The starting design is a 71-residue helical minibinder set against a nuclear transport factor 2 family protein from Halomarina. Nothing here is measured: structures and outcomes alike are computed predictions.

Target sequence: MSSTTTRSNVELVETLYDAFADGDMERMMAGWATDIEWVAVAGGPYGGTYTGPQAVAEGVIQPLAEDWREFGLVEKAFLDAGDTVVVTGTVDATAADSGETIEASFAHVLTVEDGRVTRFVEYADSHLLRQAL

Starting design: HEEEEEEEEERRRRRIRMGPEFWESVLEVLVADLFDQGWTPEEAIEDLTEEFGEAYAEEIRRAVERVLRRR

A model of the two together, with the target as the first chain:
């Protein structure tokens, strides 16, 4: 009996955000397709399109880890749109150099195929993110 | 019940501490993937250092060592 094929896409995405909240990047990145396309918000500090986990690590995760002392995604809501899951919430983070804390609204639009995230698009308050850095 | 719900809400509000330990965990994932593809430790170090820059070479070497010790 296979129960994993009955789990909804929204439940999968919830587990990835729980993994992130635990700092479990192995578990989070295991949910990404090998050709995941990651679109970071234009105008933000990491704006661009990145393909694959290594490019995302270089273009987004590495600078995120350098720029922020603490980083959280809070007040999350998960919206089920079938193959698409929308996550909304607030970035609650403290910049490493300035010590400034920000609360920036975000929305993430994730496409899920065959139990893996194939596309991630970030919408966020890019002004607040850049202002703290 | 109530206790379980409260613990889950605290987890959902938790901020993670960024820093060398967090970044090394990400590097370990990338290293493991390269090893699964048949790369040698030296090849992985060279590739990742070229991608992330010489400033991260020590962190990359540590990640390679940690993955090797686990295998």
């Amino acid at each position: 009996m296979s129960s994993t094929t009955t789990r909804s896409n929204v439940e999968l995405v919830e587990t990835l955000y729980d993994a992130f909240a635990d700092g479990d990047m192995e578990r989070m990145m295991a949910g990404w397709a090998t050709d995941i396309e990651w679109v970071a918000v234009a105008g933000g500090p990491y704006g661009g399109t990145y393909t694959g986990p290594q490019a995302v690590a270089e273009g987004v995760i590495q600078p995120l880890a350098e720029d922020w002392r603490e980083f959280g995604l809070v007040e999350k809501a998960f919206l089920d749109a079938g193959d698409t899951v929308v996550v909304t919430g607030t970035v609650d983070a403290t910049a490493a150099d300035s010590g400034e804390t920000i609360e920036a609204s975000f929305a993430h639009v994730l496409t899920v195929e065959d139990g893996r995230v194939t596309r991630f698009v970030e919408y966020a308050d890019s002004h607040l993110l850049r202002q703290a850095l | 019940h109530e206790e379980e719900e409260e613990e889950e809400e605290e987890r959902r509000r938790r901020r993670i501490r960024m820093g060398p330990e967090f970044w090394e965990s990400v590097l370990e994932v990338l290293v493991a993937d390269l090893f699964d593809q048949g790369w040698t430790p030296e090849e992985a170090i060279e590739d990742l250092t070229e991608e992330f820059g010489e400033a991260y070479a020590e962190e990359i070497r540590r990640a390679v060592e940690r993955v090797l010790r686990r295998r």

The binder's first loop follows a target strand, with I16 and M18 making backbone hydrogen bonds to target F71 and R69. Its second helix lays F22, W23, V26 and L30 against the target's helices, while F52 and Y56 meet target Q62. Each round applies replacements to the working design, the best binder so far.

## Round 1

Problem: Does R13M/R15N/F22L/F52H undermine the working design's predicted binding?

Solution: Yes, severely, and no reliable pose emerges. R13 only grazes the target, but R15 forms salt bridges with target E70 and D92, which neutral asparagine cannot. The rings of F22 and F52 both cover target helices. Any of these losses could be responsible.

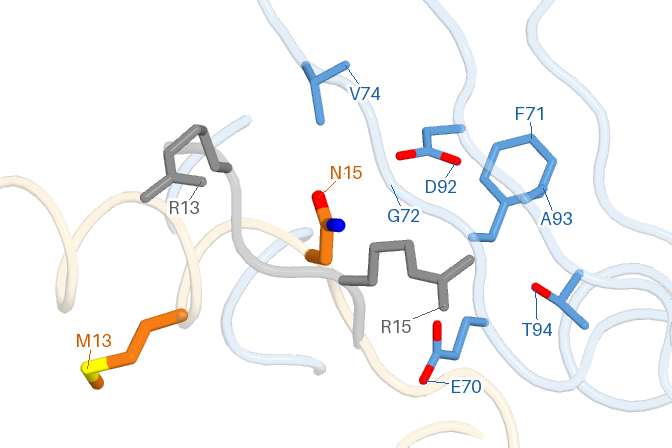
R15N and R13M near target E70, V74 and D92, with old side chains gray, new ones orange and target residues blue. Dashes in these pictures mark polar contacts in a single prediction; the discussion ignores those that don't recur across predictions.

## Round 2

Problem: What does F22M/L48F do to predicted affinity?

Solution: It leaves it about level, so the working design stays. Methionine keeps the ring's contacts with target M25, I61 and A65, suggesting that another large hydrophobe can serve here. F48 rests on target Q54, which leucine only brushes, without net benefit.

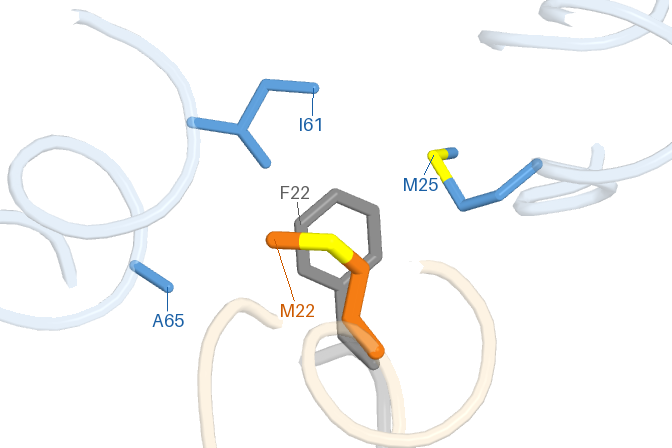
F22M beside target M25, I61 and A65.

## Round 3

Problem: Is R11F/L30K/L48M/R70Q predicted to bind better, worse or the same?

Solution: Far worse, with no dependable placement. R11F removes a salt bridge to target D22, and L30K puts a charge where leucine lies against target P53 and Q54. Both are likelier culprits than the marginal positions 48 and 70, though neither is isolated.

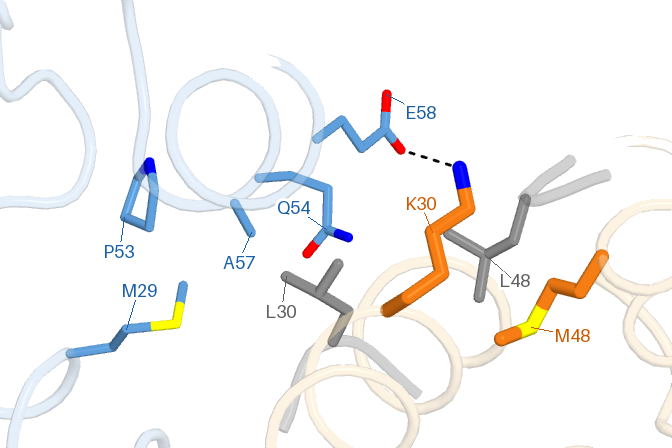
L30K and L48M near target P53, Q54 and E58.

## Round 4

Problem: With D47K/L48I/F52L/Y56T, does the modelled binder hold on any differently?

Solution: Yes, it loses much of its hold, and its pose becomes uncertain. The replacements remove both rings beside target Q62 and alter the hydrogen-bond partners of target Q54 and E66. The blame cannot be divided.

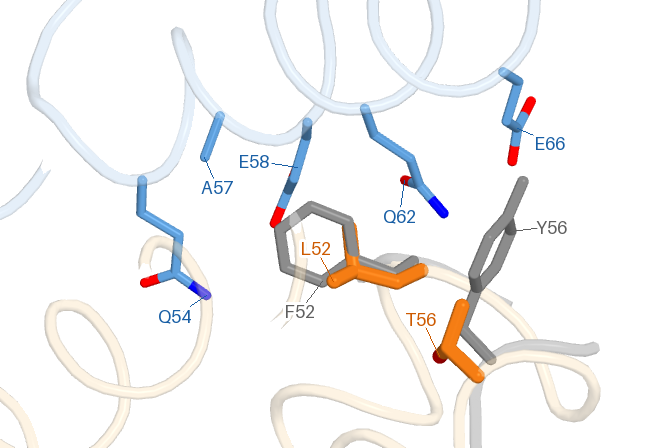
F52L and Y56T near target A57, E58, Q62 and E66.

## Round 5

Problem: Does M18Y undermine the predicted interaction?

Solution: Yes, badly, leaving no trustworthy pose. M18 nestles among target L64, A65, W68 and F71. A rigid, hydroxyl-tipped ring probably fits poorly where flexible methionine sits.

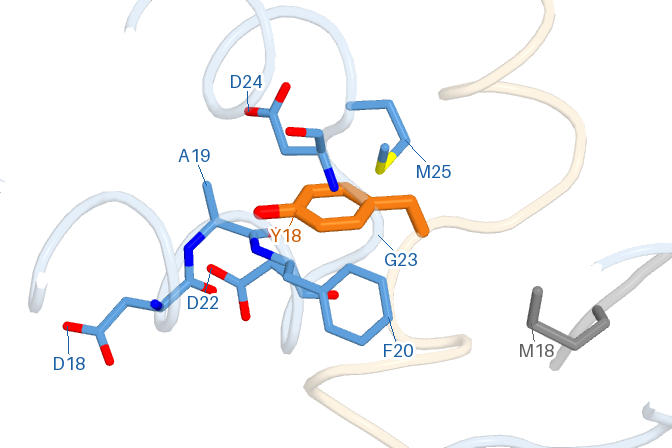
M18Y, overlaid on the earlier design's pose, near target F20, D22, G23 and M25.

## Round 6

Problem: How does Y56M affect expected affinity?

Solution: It lowers it sharply, and the binder finds no clear position. Y56 lies against target Q62 and E66 and hydrogen-bonds to E66. Methionine offers neither the flat ring nor the hydroxyl, and either could matter.

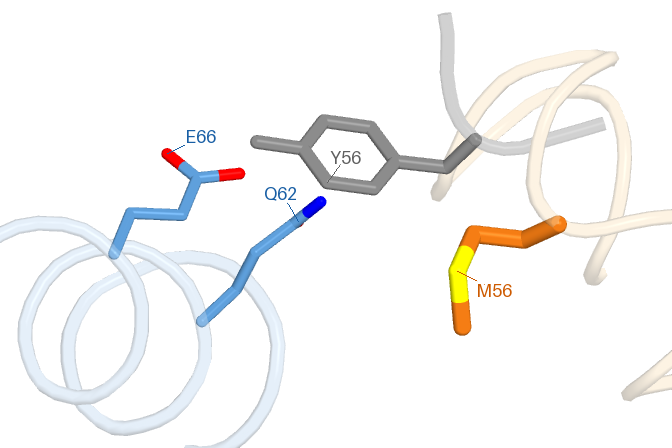
Y56M beside target Q62 and E66.

## Round 7

Problem: Is Y56L better, worse or the same in predicted binding?

Solution: Far worse, again without a reliable pose. Leucine also cannot hydrogen-bond to target E66, so hydrophobic bulk alone seems insufficient on this polar patch.

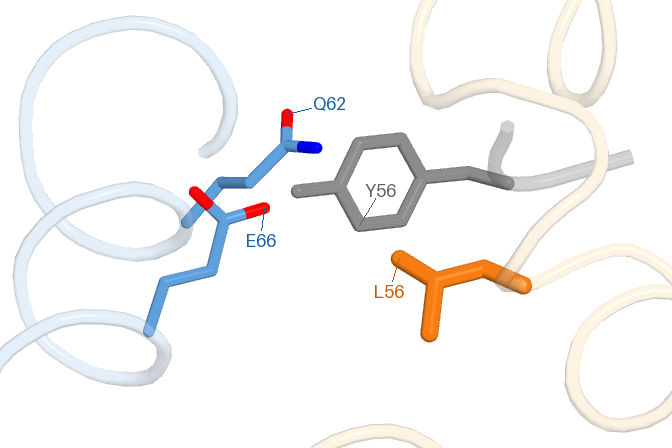
Y56L beside target Q62 and E66.

## Round 8

Problem: Does R12I/D47S change the computed grip?

Solution: Yes, it loosens it. Position 12 merely trades a glancing contact with target K76 for one with L73. Shorter S47 loses the hydrogen bond to target Q54, a plausible but unproven cause.

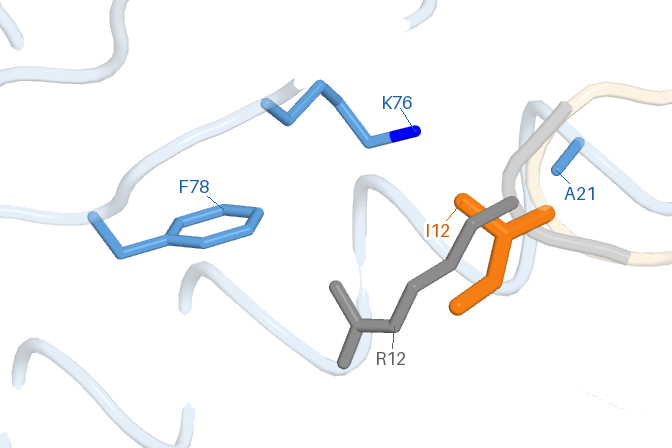
R12I near target A21, K76 and F78.

## Round 9

Problem: Does L30V undermine modelled binding?

Solution: Yes, it weakens it. Valine still reaches target Q54 but loses P53, and binder W23 slips off target A57. Leucine's length apparently matters more than the contacts binder R15 gains at target D92 and A93.

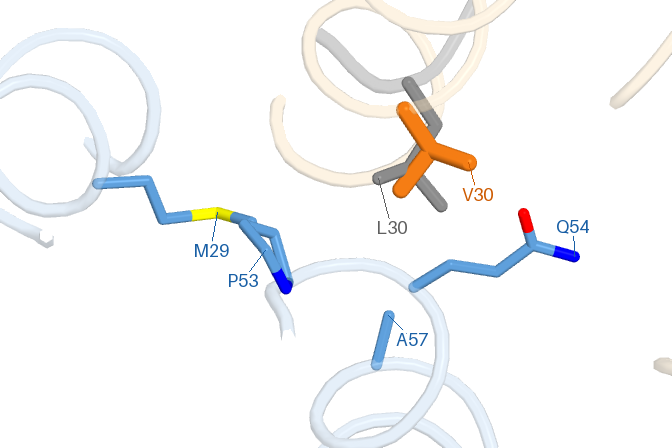
L30V near target M29, P53, Q54 and A57.

## Round 10

Problem: What does W23M do to predicted affinity?

Solution: It raises it greatly, and this variant becomes the working design. Methionine keeps target I61 and Q62 while exchanging A57 for A65. A slim, flexible chain probably settles against this helix more easily than bulky tryptophan.

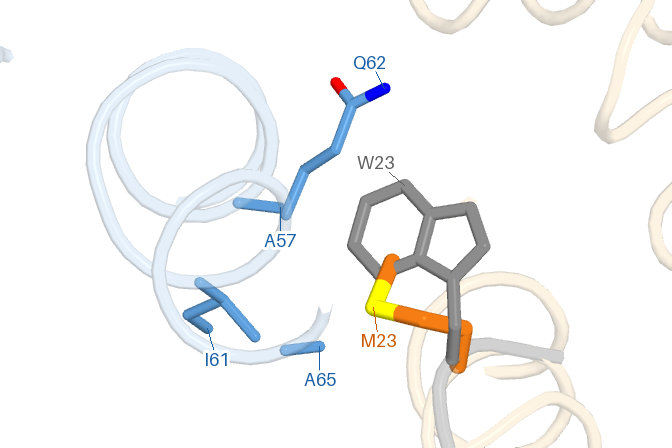
W23M beside target A57, I61, Q62 and A65.

## Round 11

Problem: Is F22N expected to bind better, worse or the same?

Solution: Far worse. Asparagine retains target M25 but loses I61 and A65, and binder M18 stops resting against target R69. A small polar group likely leaves this hydrophobic patch poorly covered.

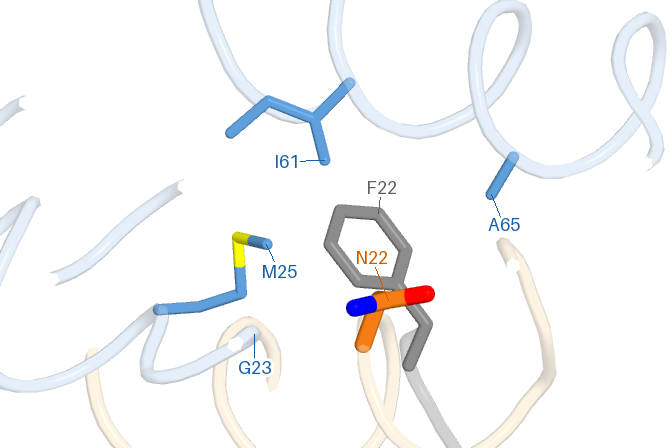
F22N near target M25, I61 and A65.

## Round 12

Problem: With M18F/V26I/L30K/F52Y, does the predicted hold change?

Solution: Yes, it falls steeply, with no credible pose. A ring again occupies position 18 and a charge position 30. V26I adds bulk against target M25, M29 and I61, and F52Y adds a hydroxyl. The ring echoes M18Y, but no single cause is established.

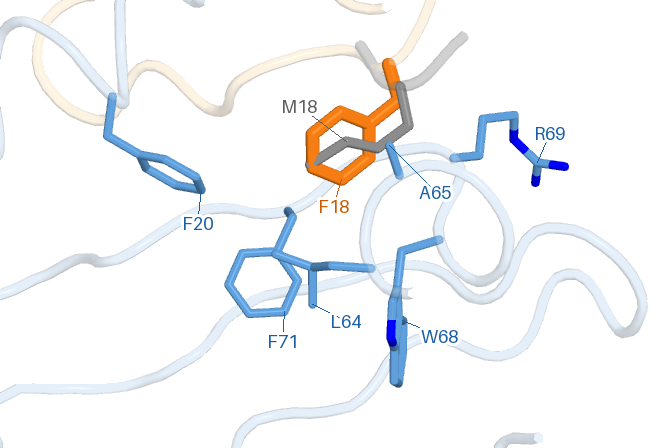
M18F among target L64, A65, W68 and F71.

## Round 13

Problem: Does E8H/E51A undermine the working design's computed binding?

Solution: No, it builds on it, and both replacements carry forward. E51 sits near the like charge of target E58, whereas alanine rests against that residue. Position 8 has no lasting contact either way, so relieved repulsion is the likely, though unisolated, explanation.

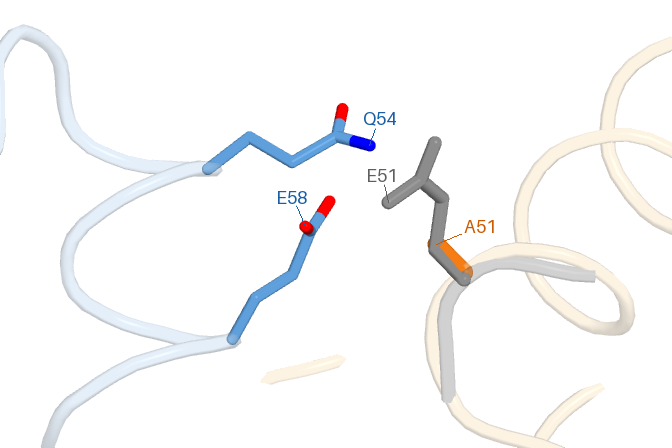
E51A near target Q54 and E58.

## Round 14

Problem: What does R12G/R14Y/I16L/L30H do to expected affinity?

Solution: It lowers it drastically, and the pose is unresolved. R14Y removes a salt bridge that the working design makes with target D22. I16L reshapes the side chain on target F20, L30H brings polarity against target Q54, and glycine may loosen the binder's first helix. Their separate effects are unknown.

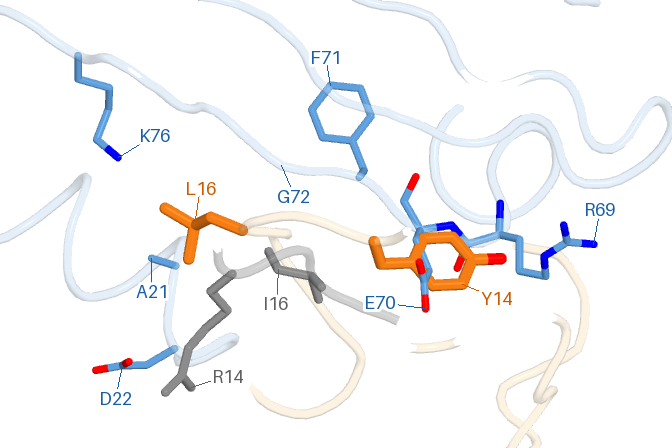
I16L and R14Y, overlaid on the earlier design's pose, near target A21, D22 and F71.

## Round 15

Problem: Is E2N better, worse or the same for modelled binding?

Solution: About the same, and it is not adopted. Neither side chain makes lasting contact with the target.

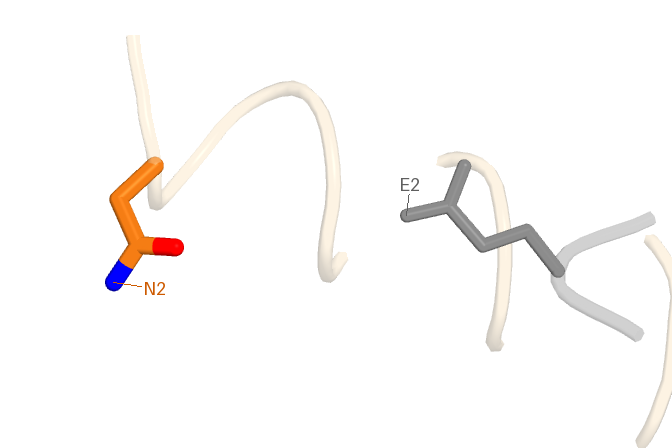
E2N, with the old binder overlaid on the new pose and no target residue close enough to draw.

## Round 16

Problem: With E6T/M18L/E28R/D47H, is the binder predicted to hold on differently?

Solution: Yes, it holds on better, and this becomes the working design. R28 makes a new salt bridge with target E26. H47 hydrogen-bonds to target Q54, which D47 by now only skims. L18 touches less of the target than methionine but keeps L64, A65, F71 and the backbone bond to R69. T6 makes no lasting contact. The new polar links may explain the gain, but the replacements share the credit.

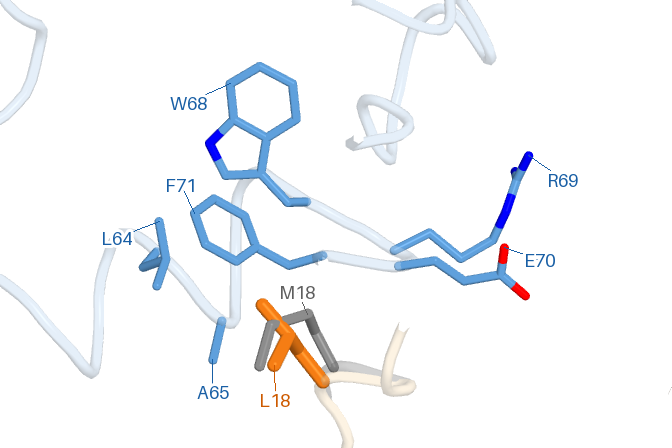
M18L among target L64, A65, R69 and F71.

## Round 17

Problem: Does L18S undermine predicted binding?

Solution: Yes, heavily. Serine keeps the backbone bond to target R69 and adds hydrogen bonds to the backbone of target A65 and W68, yet loses L64 and F71. Filling this hydrophobic site evidently counts for more.

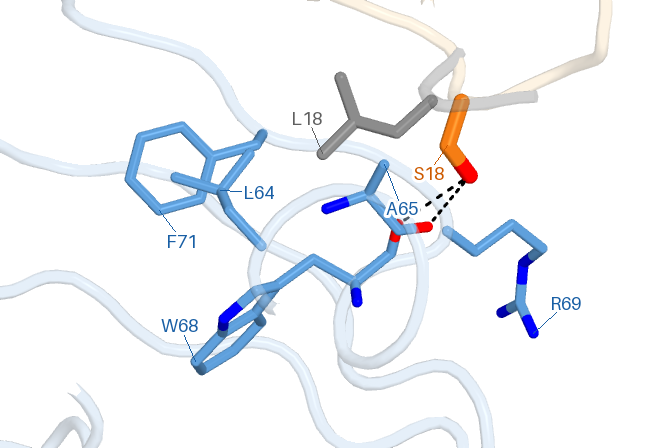
L18S among target L64, A65, W68 and F71.

## Round 18

Problem: What does I16V do to computed affinity?

Solution: It leaves it essentially unchanged, so isoleucine stays. Valine loses target G23 but preserves F20, A21 and the backbone bond to F71, which appears to be enough.

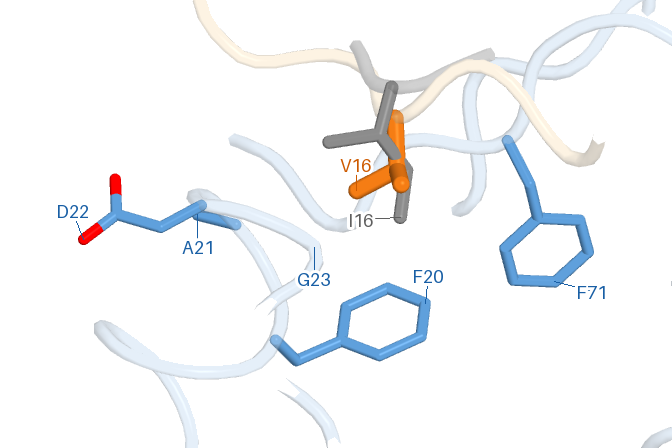
I16V near target F20, A21, G23 and F71.

## What the target favors

The best design overall comes from round 16 and carries E6T/E8H/M18L/W23M/E28R/D47H/E51A. It is predicted to bind far better than the start, with a confidently modelled interface.

Final design: HEEEETEHEERRRRRIRLGPEFMESVLRVLVADLFDQGWTPEEAIEHLTEAFGEAYAEEIRRAVERVLRRR

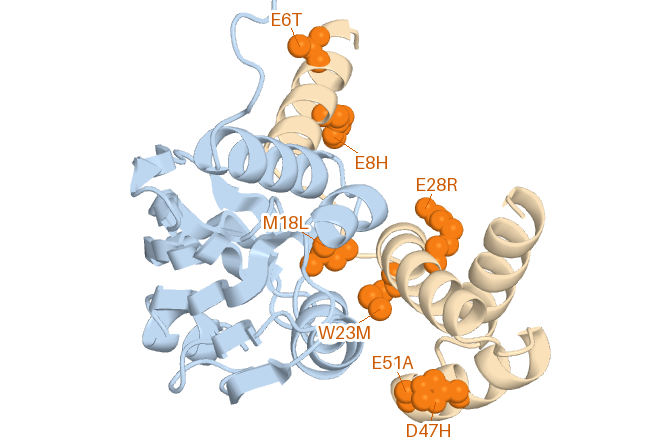
The final complex, with the target pale blue, the binder pale orange and side chains that differ from the start as orange spheres.

The predictions favor a binder loop paired with the backbone of target R69 and F71, with isoleucine or valine at binder position 16 and leucine or methionine at 18. Against the target's helices, they favor a large hydrophobe at 22, methionine over tryptophan at 23, leucine at 30 and tyrosine at 56. Binder V26, V29 and F52 complete this surface, though none is tested alone.

Around it, the best model meets the target's acidic residues with binder arginines: R15 with E70 and D92, R17 with E70, and R28 and R70 with E26. It also places binder H47 by target Q54 and a neutral A51 by target E58, although the individual value of these polar choices is uncertain.

The predictions argue against rings or serine at binder position 18, a small polar residue at 22, a shorter side chain at 30, aliphatic substitutes for Y56 and, more tentatively, a charge at 30 or an acid facing target E58.